The target is the bacterial ribonuclease VapC: MITAVDSSVLLDVFLPDPDHGPASAAALRRCLAEGSLIACDVVWAEVAPRFPSEDLVRRAMGELGVAFVAQDEETALLAGSAWRAYRRAGGRRERLVPGFLVGAHARLRADRLLTRDRGFYRRWFRGLRLVEPTP

The starting binder is a nanobody, numbered sequentially rather than by an antibody scheme: QVKLQQSGGGLVQPGGSLRLSCAASESIKNFPFVGWYRQAPGNQRELVATILPGGIIIYADSVKGRFTISRDNAKNTVYLQMNNLEPGDTAVYYCNLYYSNKYGEMKDYWGQGTQVTVSS

Computed backbone of the complex, before any changes:
Amino acid sequence: MITAVDSSVLLDVFLPDPDHGPASAAALRRCLAEGSLIACDVVWAEVAPRFPSEDLVRRAMGELGVAFVAQDEETALLAGSAWRAYRRAGGRRERLVPGFLVGAHARLRADRLLTRDRGFYRRWFRGLRLVEPTP
Amino acid sequence: QVKLQQSGGGLVQPGGSLRLSCAASESIKNFPFVGWYRQAPGNQRELVATILPGGIIIYADSVKGRFTISRDNAKNTVYLQMNNLEPGDTAVYYCNLYYSNKYGEMKDYWGQGTQVTVSS
């Protein structure tokens, strides 16, 4: 089973977040034990600035078992389609937000998405299986 | 401003051991990243060992199995236990505390350096 991971769960571990960190770490370990973990370009870019060097972010993601899996043409076009649907439904954002890229990547490249923001992904990515950290 | 005071280096024969210490002037529990780096003459500073959040400890391949990093938050001190030392471990060793928050604030502190020389 391939699990995509968003920035919120990873940052819970790496900041760390004192309230959410333990649950997010446990969820990462469980999802890795059930298969593999991936994260897209956007997630890596949001996590990396918290580290003192690129070498350390690479090593830390490797220790967690999180693989870099890039966006491609199909994931980009799906993100655009989801954002178009959002705007047609009355969405007020003038620019594509990173969540559409993360959701589209997870929908096409993974079996599920590990996130703490399930409302957004449930609404805009029907058929995407979601997993949350549990206390 | 955190001050880092290093100690414990020196001259040792191959196969010997040393323990480096890095004492901070204030609490280190607020620094999720603590580490040791080294620099030999003519080379770039390189990672030796780092403790990261999430229970993750990273070692350079060249020292794995021989060196152990630890932190004692009660004593505000970071340690590097170096066993089975080799001439290639000869360098100035620097301790480092690093912090970055979700608002983009960054704090990066370095010790003054400690010479380690491995020679017969």

The site on VapC is largely helical and spans three stretches: L11 to D17, P49 to P52, and L56 to L64. Each mixes hydrophobic and charged side chains. At the start, the binder's CDR1 loop meets target P16, F51 and P52, CDR2 reaches from target F14 to L64, and CDR3 lies along target R50 to P52. All structures and outcomes here are computed, not measured.

The P32M and K102Y variant is predicted to bind more tightly than the starting design. Binder P32 rests on target P16, whereas the longer methionine reaches F14, R50 and F51. Y102 keeps the lysine's backbone hydrogen bond to target R50, lies against L11, L15 and D17, and hydrogen-bonds to D12 and D17. A ring tipped with a hydroxyl plausibly suits this partly greasy, partly acidic patch. Both substitutions enter the parent sequence, the best design so far, from which each variant is made.

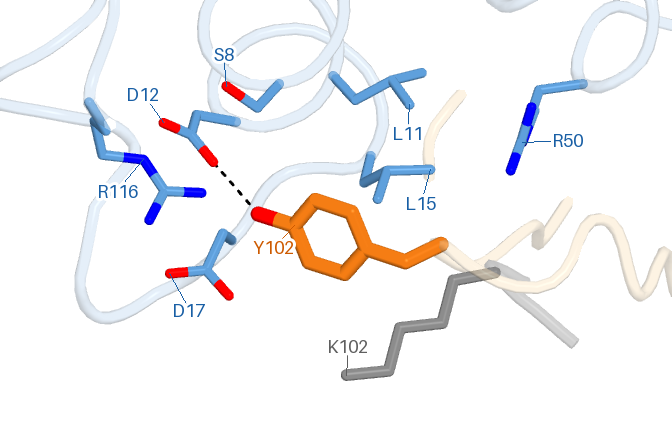
K102Y near target L11, D12, L15, D17 and R50, with the old side chain gray, the new one orange and target residues blue. Only one of the repeated predictions is pictured each time, with dashes for its possible hydrogen bonds; the text counts only contacts that most of the models share.

With S100Y, N101H and Y102H, the prediction is a worse binder. Y100 adds contact with target L15, but neither histidine holds on to the target, so the bonds from these two positions to D12, D17 and R50 disappear. The tyrosine gained at 100 apparently cannot compensate, and the parent sequence stays.

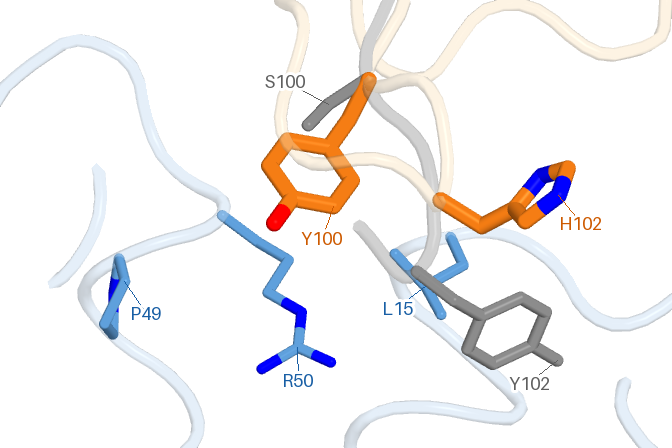
Y102H and S100Y near target L15, P49 and R50, with the old binder laid onto the new pose.

Given I58Y and Y102T, modelled binding drops sharply. Y58 lies against target R59 just as isoleucine does, gaining no new partner. T102 retains the backbone bond to target R50 but seems too short to reach L11, D12, L15 and D17.

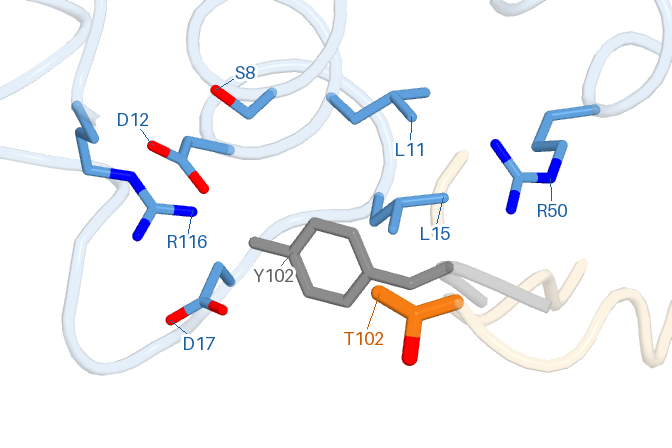
Y102T with target L11, D12, L15, D17 and R50.

Once F33V, P53S and Y98L are made, the predicted interaction is weakened. S53 adds hydrogen bonds to the target backbone at V13 and F14. However, V33 loses target F51 and P52, and L98 keeps only P52, giving up F51 and the bond to the R50 backbone. Removing both aromatic rings probably costs more than the new bonds return.

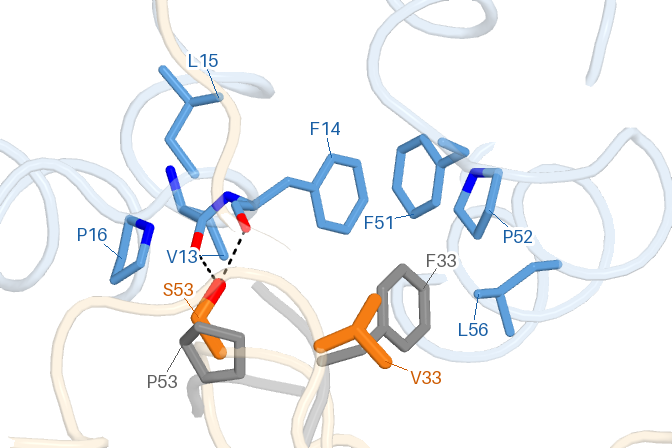
P53S and F33V with target V13 to P16, F51, P52 and L56.

Set against the parent sequence, the M32Q, I58S and Y102N variant is expected to bind more weakly. The binder shifts, and S58 hydrogen-bonds to target R59 and E63, but Q32 and N102 only graze the surface. Polar amides are probably poor covers for hydrophobic target residues such as F14, F51 and L11.

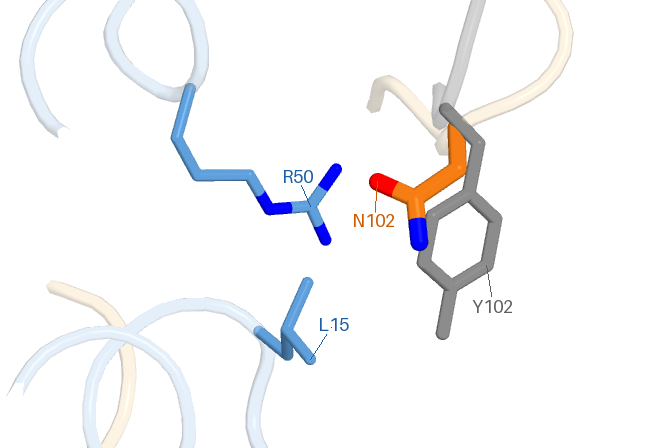
Y102N near target L15 and R50, with the old binder laid onto the new pose.

If you make F31Y, F33H and Y102K, computed binding goes down steeply. Position 31 skims target L15 and P16 either way. The more polar H33 loses target F51 and P52, and lysine at 102 forms neither of the tyrosine's bonds to D12 and D17. An opposite charge alone does not appear to engage these acids.

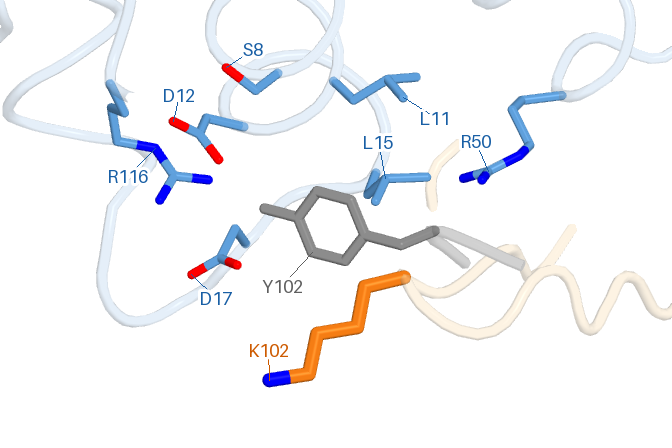
Y102K with target L11, D12, L15, D17 and R50.

The M32L, Y102M and G104E variant is predicted to bind far less tightly than the parent sequence. L32 keeps target F14 and F51 but loses R50, and E104 finds no stable partner. M102 is hydrophobic yet only brushes target L15 and R50, suggesting that this position needs the tyrosine's shape or hydroxyl as well.

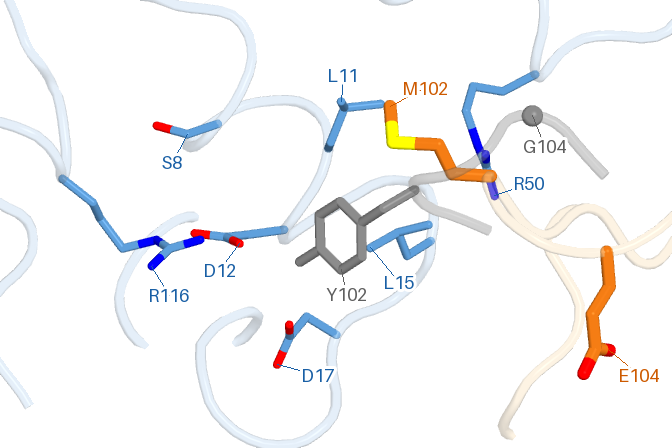
Y102M and G104E with target L11, D12, L15, D17 and R50.

For N30I, L52F and I56K, the prediction is a much worse binder. I30 loses a faint contact, the bulkier F52 trades target F14 and A60 for F51 and L56, and K56 exchanges packing against E63 and L64 for a salt bridge to E63. The binder shifts, and its M32 comes away from target F14 and F51. That disturbance probably outweighs the new charge pair.

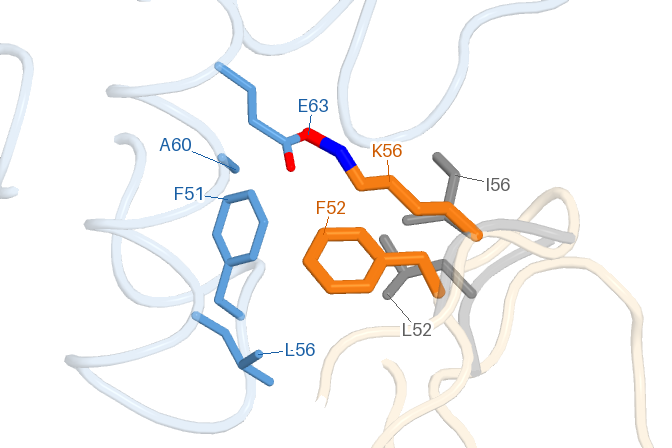
L52F and I56K near target F51, L56, A60 and E63, with the old binder laid onto the new pose.

Given F31Y, Y103S and M106T, predicted binding rises. Y31 and S103 remain at the fringe of the interface. T106 settles against target R50, where methionine only grazes P49, and binder M32 gains a backbone-to-backbone hydrogen bond with target L15. Smaller side chains may let CDR3 sit more snugly, though no single substitution can be credited. All three join the parent sequence.

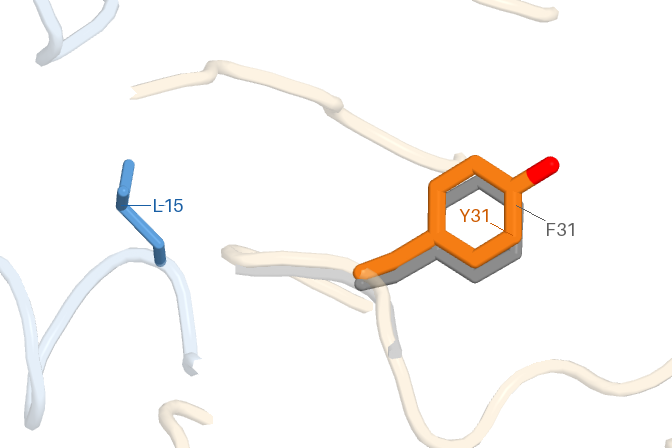
F31Y beside target L15.

Once I56P, G104R and T106N are made, the modelled interaction is about as strong as before. P56 keeps contact with target E63, and N106 adds a hydrogen bond to the P49 backbone. R104 leans on target R50 but brings like charges together, while binder Y102 loses its bond to D17. Gains and losses may cancel, and the parent sequence is kept.

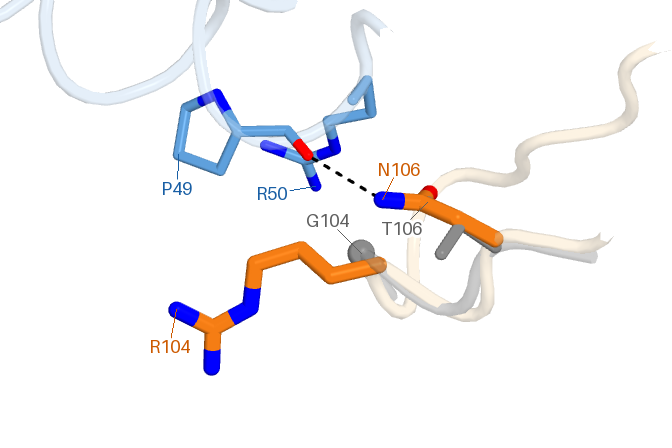
T106N and G104R beside target P49 and R50.

The Y31F, Y59V and S103K variant and the parent sequence are expected to bind about equally. Positions 31 and 103 still touch the target only lightly, and V59 loses the backbone bond to target R59. These positions seem tolerant, hinting that the hydroxyl at 31 contributes little to the earlier gain. None of these substitutions is carried forward.

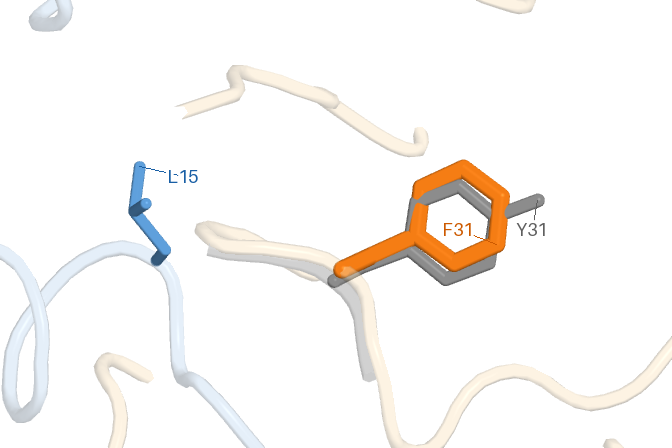
Y31F beside target L15.

If you make N30M, S100R and G104A, computed binding falls a long way. M30 stays peripheral, R100 adds a bond to the target P49 backbone, and A104 loses glycine's light touch on R50. Elsewhere, binder M32 loses its bond to target L15, P53 leaves F14, and I58 leaves L56. A bulky cation beside target R50 may unsettle the fit, but that cause is not isolated.

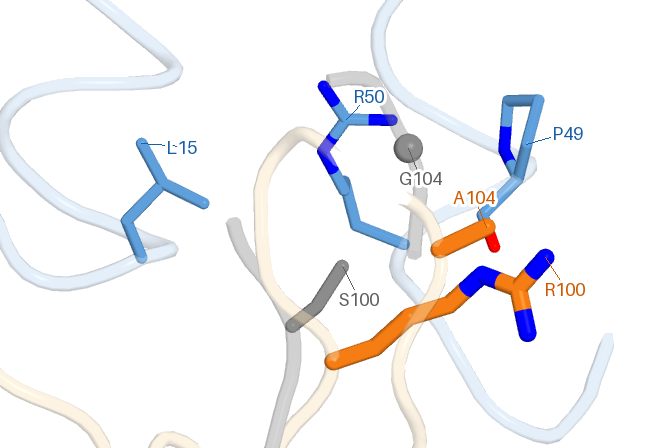
S100R and G104A with target L15, P49 and R50.

The Y98F, N101W and G104E variant is predicted to bind much less tightly. Lacking the hydroxyl, F98 loses the hydrogen bond to the target R50 backbone and keeps only its P52 contact. W101 swaps another bond to R50 for packing against target L15 and R50, while E104 sits unengaged. The hydrogen bonds around R50 probably help anchor CDR3.

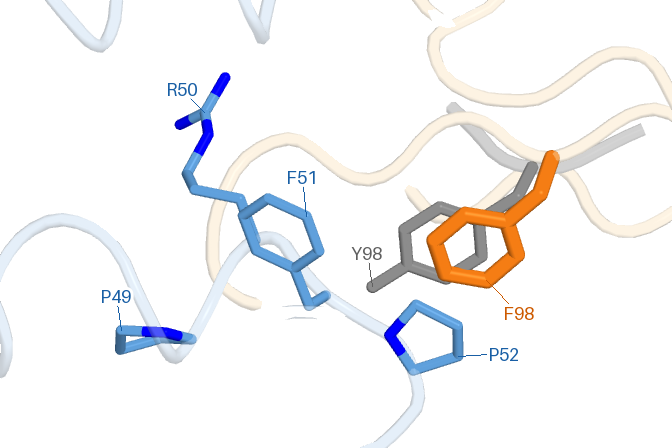
Y98F with target P49, R50, F51 and P52.

With G54A, I58L and Y59S, the prediction is a better binder. A54 just reaches target V13 and A25, where glycine has no lasting contact. L58 keeps target R59 and trades L56 for E63, while S59 preserves the backbone bond to R59. Leucine may fit the hydrocarbon stems of these charged residues better, though such small changes do not clearly explain the gain. This becomes the parent sequence.

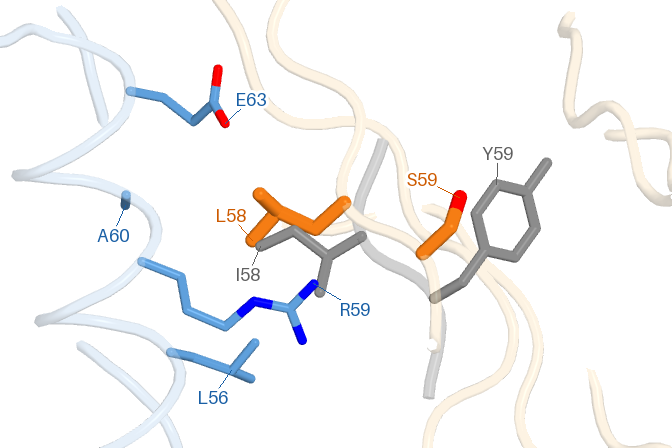
I58L and Y59S with target L56, R59, A60 and E63.

Given F33W, A54I and S100T, modelled binding drops. I54 makes firmer contact with target V13, and T100 lies against R50 as serine does. W33 keeps target P52 and L56, but both it and binder Y98 lose F51. The larger ring may fit this shared spot poorly.

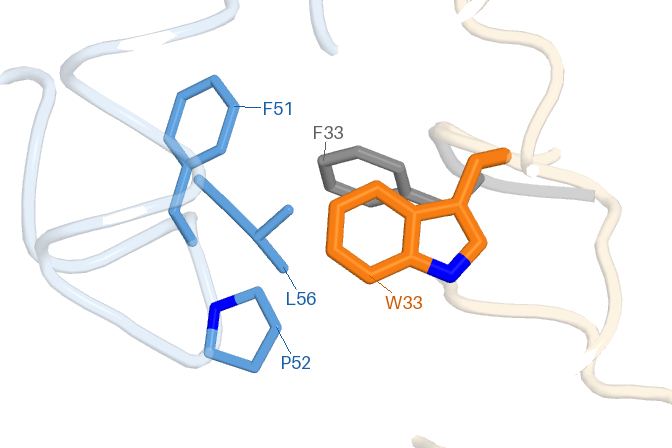
F33W with target F51, P52 and L56.

Once N101T and Y102D are made, the predicted interaction is undermined. Both positions lose their backbone bonds to target R50, and the tyrosine's contacts from L11 to D17 vanish. Aspartate is short and would probably also be repelled by target D12 and D17.

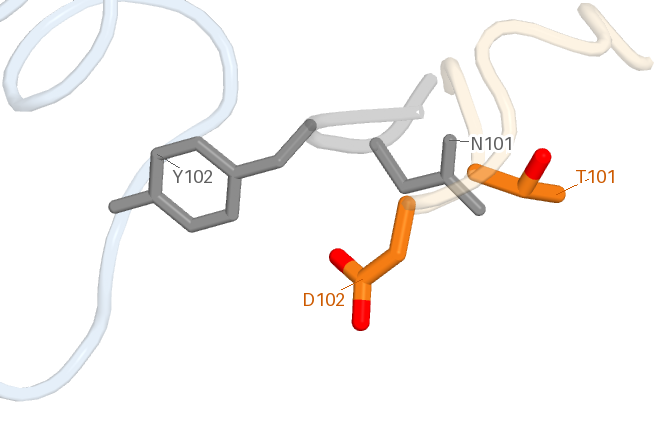
Y102D and N101T, with the old binder laid onto the new pose and no target residue close enough to draw.

Compared with the parent sequence, the Y31T, I56N and G104N variant is expected to bind far more weakly. T31 gains a backbone bond to target R50, but N56 loses L64 and only skims E63, and N104 is out of contact. The binder shifts, and its M32 leaves target F14, R50 and F51. New hydrogen bonds again seem unable to repay lost hydrophobic packing.

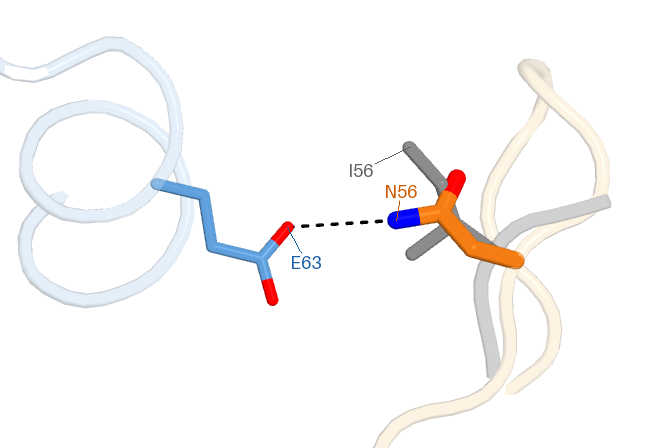
I56N near target E63, with the old binder laid onto the new pose.

The best design carries F31Y, P32M, G54A, I58L, Y59S, K102Y, Y103S and M106T. It has a confidently modelled interface and is predicted to bind far better than the start: QVKLQQSGGGLVQPGGSLRLSCAASESIKNYMFVGWYRQAPGNQRELVATILPAGIILSADSVKGRFTISRDNAKNTVYLQMNNLEPGDTAVYYCNLYYSNYSGETKDYWGQGTQVTVSS

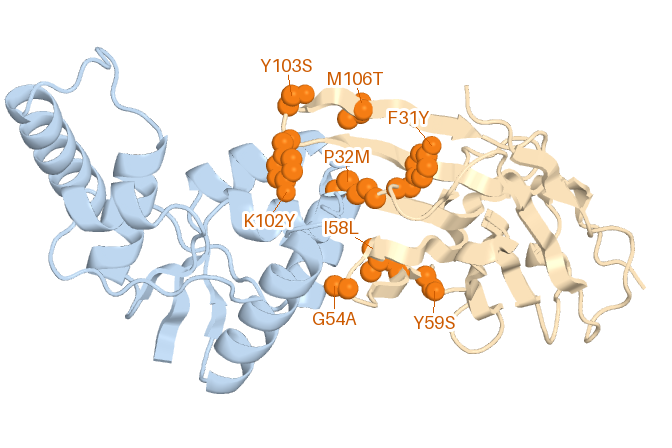
The final complex, with the target pale blue, the binder pale orange and side chains that differ from the start as orange spheres.

Because substitutions always come in groups, the lessons for single positions are inferences. Most consistently, the predictions favor tyrosine at binder position 102, covering target L11 and L15 while bonding to D12 and D17; every variant that replaces it fares worse. They also favor binder M32, F33 and Y98 around target F51: a flexible hydrophobic chain, a plain phenyl ring and a hydroxyl-bearing ring. Target R50 is best met by a small serine at 100 and by hydrogen bonds from Y98 and the backbones of N101 and Y102. In CDR2, nonpolar side chains at 53, 56 and 58 suit target F14, P16, R59, E63 and L64.

Binder positions 31, 59 and 103 appear to allow variety. Glycine is the safer choice at 104, although one variant with arginine there holds level. The predictions argue against shrinking or enlarging the central aromatic residues, and against trading hydrophobic contact for an extra hydrogen bond or salt bridge.